The binder covers a strongly basic surface of small ribosomal subunit protein bS16 from Myxococcia, where arginine-rich strands, loops and helices surround a patch of tyrosine, leucine and proline. Two helices of the 85-residue minibinder supply the starting contacts. All structures and binding effects described here come from prediction, not from experiment.

Target: MTTIRLRRSGGRNEPYYQVVVADSRRARNGRCLEQLGHYAPRGSKSFAIDRERLAFWVQRGARLSRTVAELVARHPAPTEAPAASAAPAAQG

Starting design: SLEEQVTEGREDLLGVVQDAVEKGKSPEEALSEFQDVYKIMEDMVEEEIEDEIEEGEDEEVLQALKQKFIEIGEALLQLLIELLQ

The predicted pose of the binder on its target:
Amino acid sequence: MTTIRLRRSGGRNEPYYQVVVADSRRARNGRCLEQLGHYAPRGSKSFAIDRERLAFWVQRGARLSRTVAELVARHPAPTEAPAASAAPAAQG
Amino acid sequence: SLEEQVTEGREDLLGVVQDAVEKGKSPEEALSEFQDVYKIMEDMVEEEIEDEIEEGEDEEVLQALKQKFIEIGEALLQLLIELLQ
């Protein structure tokens, strides 16, 4: 099973995380299938993720970890100009 | 491994505490950063436990390591609160 989860990549005492795609059975090898983004929880709490690649893996059945799902939900794509996608037929 | 993640989590949480004290962060800001790191590490610990159980590791040993992480997190949270008061 393929998962999208955080992997720690910061230095000692510096929490910094990469968003990676990994096979859950092999995630412990430290190898990942793809790196999608990053999150720094201190300071400005910067978050970035490649949303096209995220959608690609989700469509192939990848599972998002709880934290990745929450980060994605809190950080909508700021460069897409979300107002441009206003729903023409707003059936919920 | 889970032991490595618990060790890294302790160091990351300690780093948050040290950074907050060094920079004189407000209690609200320091707690927010601590809780973010703690939640992330807790989720990663749970994911590692699931992986190691699938590989045949003893769940009781893994839960003991998780409990150790929880205790470390609680102790460091208390330390942070005391240092910022």
């Amino acid at each position: 099973m393929t998962t999208i989860r955080l992997r720690r990549s910061g230095g000692r005492n510096e929490p910094y995380y990469q968003v990676v795609v990994a096979d859950s059975r092999r995630a412990r090898n430290g190898r990942c299938l793809e790196q999608l983004g990053h999150y720094a929880p201190r300071g400005s709490k910067s978050f970035a993720i490649d949303r096209e690649r995220l959608a690609f893996w989700v469509q192939r059945g990848a599972r998002l970890s709880r934290t990745v799902a929450e980060l994605v939900a809190r950080h909508p794509a700021p460069t897409e100009a979300p107002a441009a996608s206003a729903a023409p037929a707003a059936q919920g | 491994s889970l032991e490595e993640q618990v060790t890294e989590g302790r160091e990351d949480l300690l780093g948050v505490v040290q950074d907050a004290v060094e920079k004189g962060k407000s209690p609200e800001e320091a707690l927010s950063e601590f809780q973010d790191v703690y939640k992330i590490m807790e989720d990663m610990v749970e994911e590692e436990i699931e992986d190691e159980i699938e590989e045949g590791e003893d769940e009781e040993v893994l839960q003991a390591l998780k409990q150790k992480f929880i205790e470390i997190g609680e102790a460091l949270l208390q330390l942070l609160i005391e240092l910022l008061q």

Substitutions always refer to the binder. Each variant is built on and compared with the incumbent, the best design so far.

## Variant 1

E11L/V16F/D19Q/I40D scores far below the starting design and yields no reliable pose. On helix 1, E11L removes a salt bridge to target R12. On helix 2, I40D puts a charge where isoleucine rests against target L6, Y17, Y39 and T67, plausibly at a high desolvation cost.

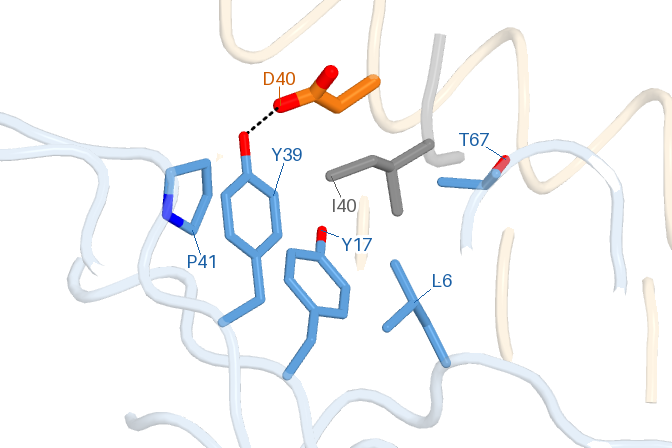
Binder I40D with target L6, Y17, Y39, P41 and T67; close-ups show old side chains gray, new ones orange and target residues blue. Each close-up shows one of several predicted models, with close polar atoms joined by dashes; the text goes by what most predictions agree on, which may be fewer bonds.

## Variant 2

E8Q/G15Q/Q35E/E47Q is predicted to strengthen binding and becomes the incumbent. Binder Q8 packs more closely on target R8, and binder Q15 trades glycine's backbone hydrogen bond with target R42 for contact with N13. Binder Q47 hydrogen-bonds to target R5 in place of a salt bridge, while position 35 stays off the interface. The added helix 1 packing may help, but no substitution is isolated.

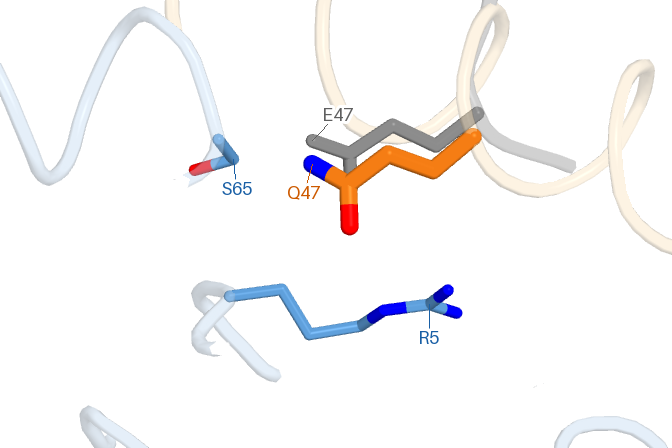
Binder E47Q with target R5 and S65.

## Variant 3

D12E/E33Q/D51N/E55R is far less likely to bind, by the model, and has no dependable pose. Binder D12 and D51 normally form salt bridges with target R8 and R5, and binder E33 lies against target R42. Lengthening one acid, neutralizing two and adding an arginine near target R28 probably spoils the electrostatic fit.

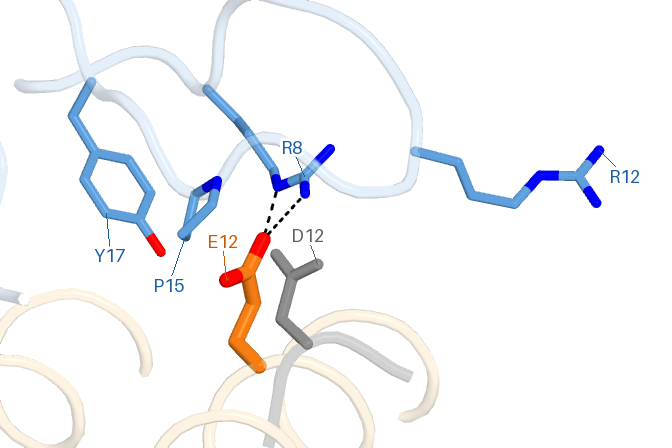
Binder D12E with target R8, R12, P15 and Y17.

## Variant 4

Q8E/E33R/M41T/D51F is a much poorer predicted binder, with no credible placement. Binder R33 would bring positive charge beside target R42, F51 cannot keep the salt bridge to target R5, and T41 shortens a side chain touching target Y17. Any of these could contribute.

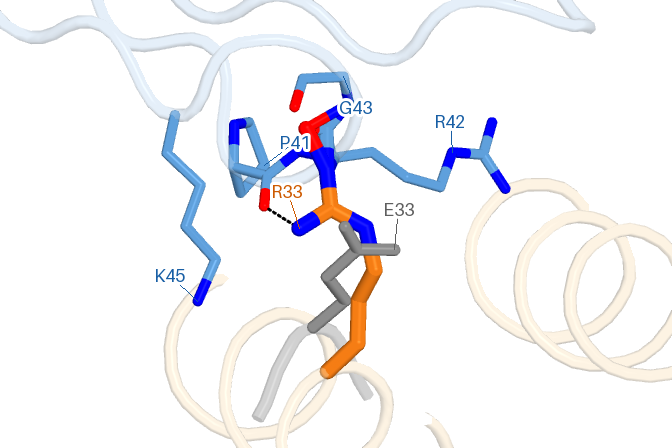
Binder E33R with target P41, R42, G43 and K45.

## Variant 5

Q8R/E42D/M44L/Q47E scores below the incumbent. Binder M44 packs against target Y17, whereas leucine only grazes target L6 and R8. The new binder arginine meets target R8, a potentially repulsive pairing, and position 42 makes no lasting contact. Binder E47 restores the salt bridge to target R5, which does not offset the other changes.

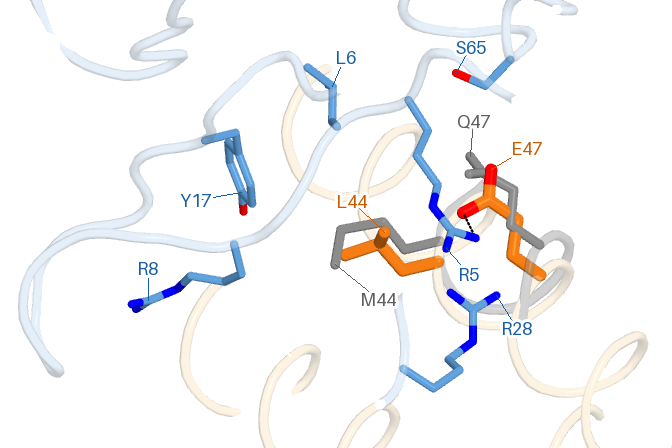
Binder Q47E and M44L with target R5, L6, R8, Y17, R28 and S65.

## Variant 6

E33R/D36Y is predicted to weaken binding sharply, leaving the pose uncertain. In the incumbent, binder E33 hydrogen-bonds to the target G43 backbone, while binder D36 bonds to target Y39 and K45. Replacing both acids probably leaves this basic loop without its counter-charges.

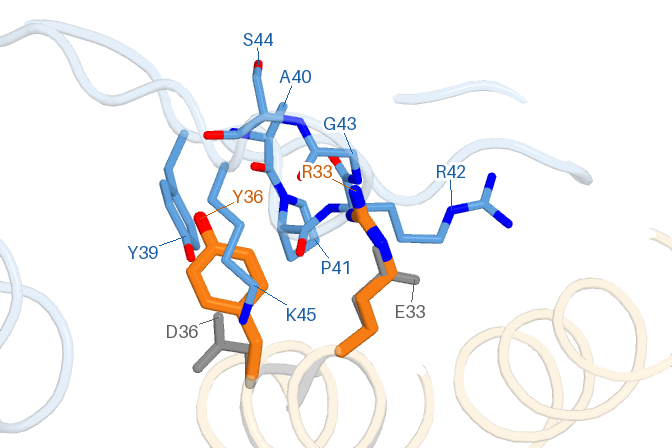
Binder D36Y and E33R, laid onto the earlier design's pose, with target Y39 through K45.

## Variant 7

I40S/E55A scores far above the incumbent and replaces it. Of isoleucine's four partners, binder S40 keeps only target Y17, while binder A55 packs on target R28, which glutamate hardly reached. Binder E33 gains a salt bridge to target R42. Binder D36 loses its hydrogen bond to target Y39 but gains contact with P41, and binder K25 approaches the like-charged target R42. Smaller side chains may let helix 2 settle differently, though the two substitutions cannot be separated.

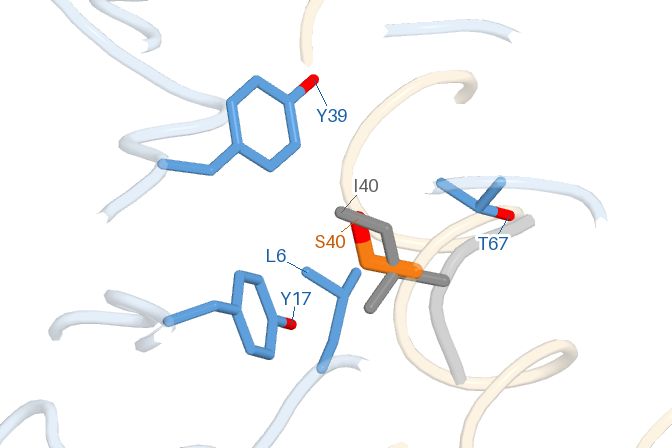
Binder I40S with target L6, Y17, Y39 and T67.

## Variant 8

With Q8Y/Q47L, the design is far less likely to bind, by the model. Binder Y8 loses glutamine's contact with target R8, and binder L47 keeps target R5 but loses S65. Binder A55 also parts from target R28. These polar surroundings may suit amides better than hydrophobic groups.

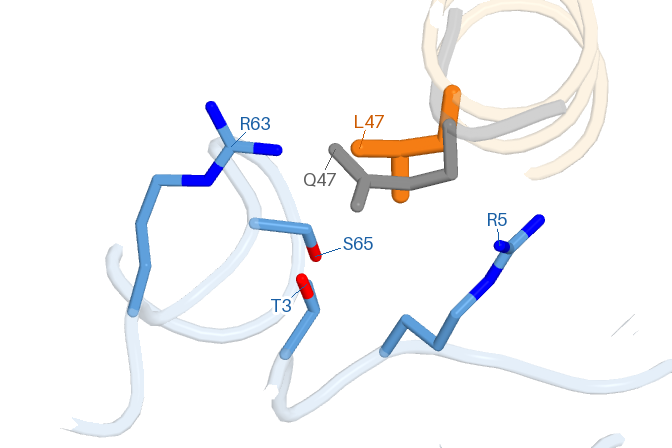
Binder Q47L with target T3, R5, R63 and S65.

## Variant 9

D12N/D19E/K25L/E52M falls far below the incumbent in score, and its pose is unresolved. The substitutions remove salt bridges from binder D12 to target R8 and from binder E52 to target R28, and lengthen the acid paired with target R42. These changes likely outweigh any relief from removing binder K25's positive charge.

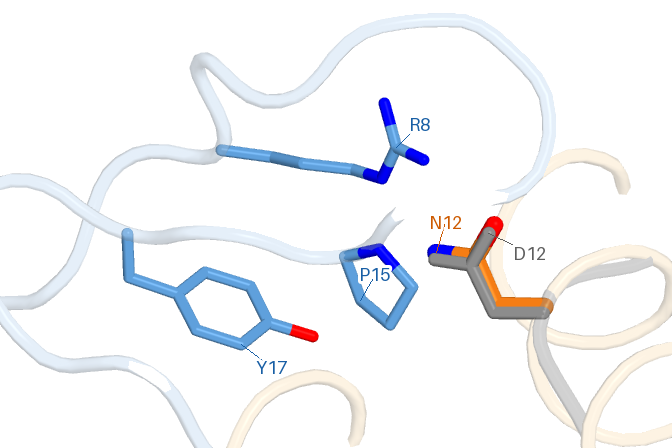
Binder D12N, laid onto the earlier design's pose, with target R8, P15 and Y17.

## Variant 10

D19Y/V37Y/D43N/M44Y makes a far poorer predicted binder that the model cannot place reliably. Tyrosines may crowd the sites where binder V37 meets target P15, P41 and R42 and binder M44 meets target L6, R7, R8 and Y17. Charge also disappears from binder D19, paired with target R42, and from binder D43, which hydrogen-bonds to target S65 and the R66 and T67 backbone.

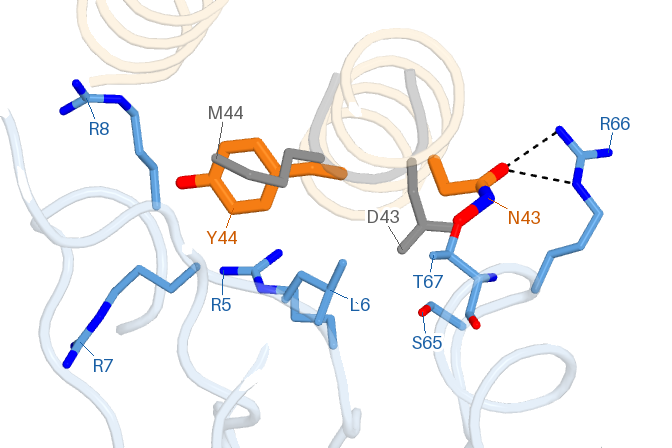
Binder M44Y and D43N with target R5 through R8 and S65 through T67.

## Variant 11

K25M/S40V/M44I/Q47N scores about level with the incumbent and is not carried forward. Binder V40 adds contacts with target L6, Y39 and P41, and binder M25 removes the like charge near target R42. However, binder I44 loses target R7 and R8, and binder N47 loses target S65. Gains and losses may cancel.

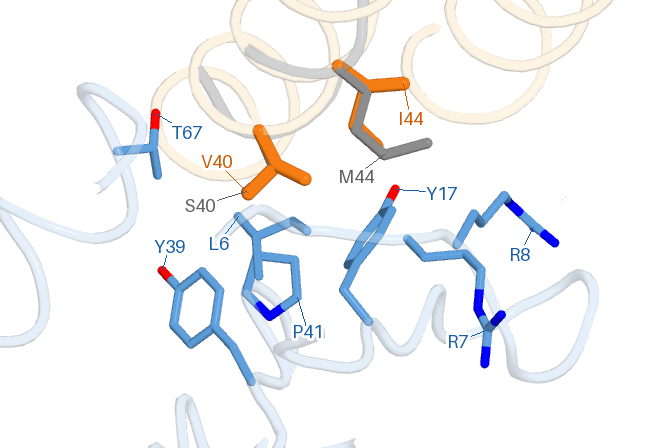
Binder S40V and M44I with target L6, R7, R8, Y17, Y39, P41 and T67.

## Variant 12

D12A/Q15N/K25M/E54A is predicted to weaken binding greatly, and no trustworthy pose emerges. The alanines remove binder D12's salt bridge to target R8 and binder E54's hydrogen bonds to target S24 and the M1 backbone. Q15N shortens the side chain touching target N13. Since K25M is tolerated in variant 11, the other three are likelier causes.

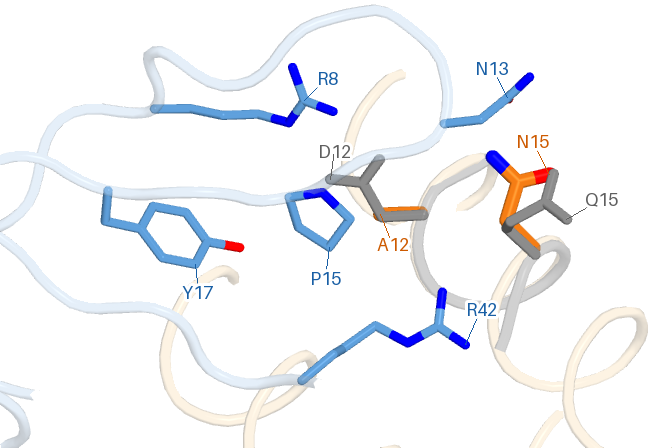
Binder D12A and Q15N, laid onto the earlier design's pose, with target R8, N13, P15, Y17 and R42.

## Variant 13

M41E/I49V leaves predicted binding essentially unchanged, so the incumbent stays. Binder E41 preserves methionine's packing on target Y17 and adds a hydrogen bond to it, suggesting that a long side chain of either polarity fits. Neither residue at binder position 49 engages the target.

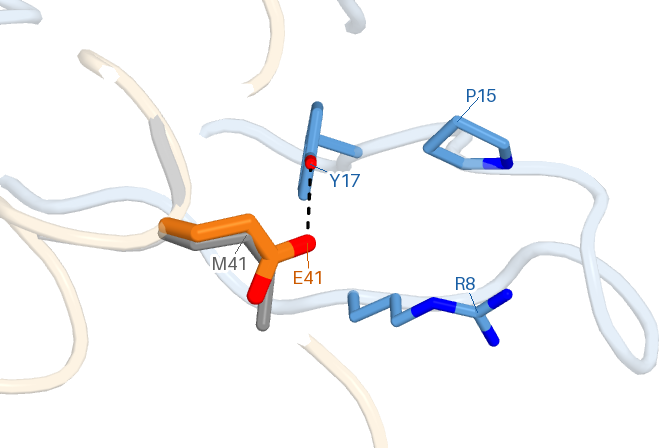
Binder M41E with target R8, P15 and Y17.

## Variant 14

S32A/D36Q is less likely to bind, by the model. Binder S32's hydrogen bonds and D36's salt bridge to target K45 vanish, as does binder E33's bond to the target G43 backbone. New links from binder Q36 to target Y39 and from binder E29 to target K45 apparently do not compensate.

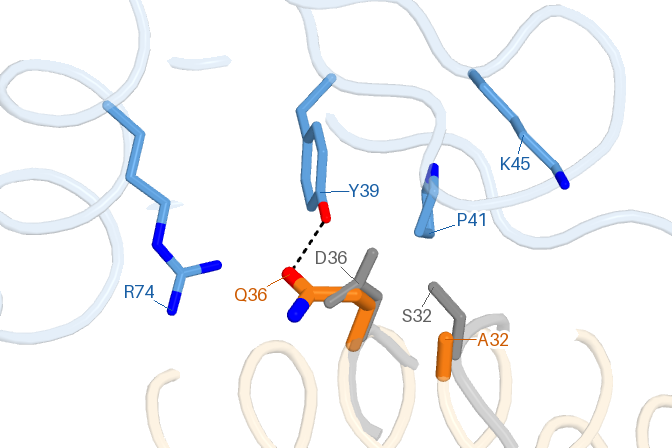
Binder D36Q and S32A with target Y39, P41, K45 and R74.

## Variant 15

S32E/E33W/D36W/M41T scores far below the incumbent. Binder W33 packs on target P15, P41 and R42, binder W36 spreads over target L6, Y39, P41, T67 and L71, and binder E32 pairs with target K45. Yet both original salt bridges from binder positions 33 and 36 are gone, T41 leaves target Y17, and helix 1 loses packing on target P15 and R42. The bulky rings may displace that helix.

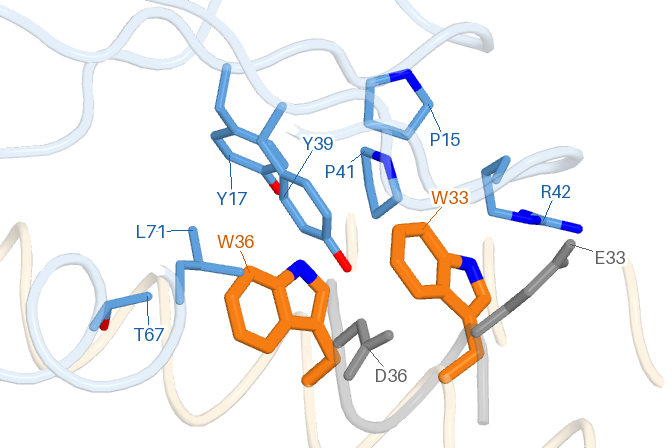
Binder D36W and E33W with target P15, Y17, Y39, P41, R42, T67 and L71.

## Variant 16

V16Y/D51L is a much poorer predicted binder, without a well-defined pose. Leucine cannot reproduce binder D51's salt bridge to target R5 or its hydrogen bond to S24, and tyrosine may be too large where binder V16 meets target R42.

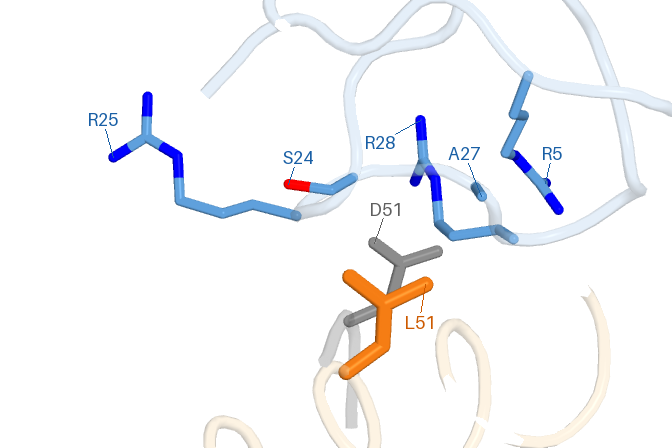
Binder D51L with target R5, S24, R25, A27 and R28.

## The best design and what the target favors

The best design is variant 7, carrying E8Q/G15Q/Q35E/I40S/E47Q/E55A. It scores far above the start and has a confidently predicted interface.

Final design: SLEEQVTQGREDLLQVVQDAVEKGKSPEEALSEFEDVYKSMEDMVEQEIEDEIEAGEDEEVLQALKQKFIEIGEALLQLLIELLQ

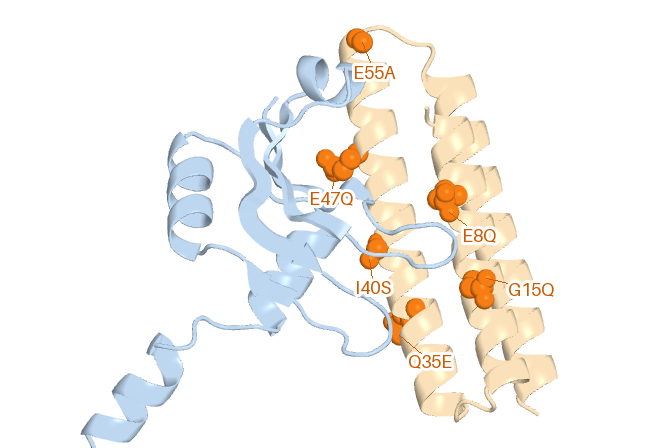
The whole final complex, with the target pale blue, the binder pale orange and side chains that differ from the start as orange spheres.

The predictions favor binder acids matched to the target's basic residues: D12 with R8, D19 and E33 with R42, D36 with K45, D51 with R5 and E52 with R28. Binder S32, D43 and E54 add hydrogen bonds. Every variant altering one of these positions scores lower, although always with other substitutions present.

Between these anchors, the model prefers modest, uncharged binder side chains: valine at 16 and 37, serine or perhaps valine at 40, methionine or perhaps isoleucine at 44, and alanine at 55. Glutamine suits binder positions 8, 15 and 47, while 41 accepts methionine or glutamate. The changes to avoid, by these predictions, are removing the anchoring acids, adding arginines opposite target arginines, and introducing large aromatics at the interface, even where they add contacts.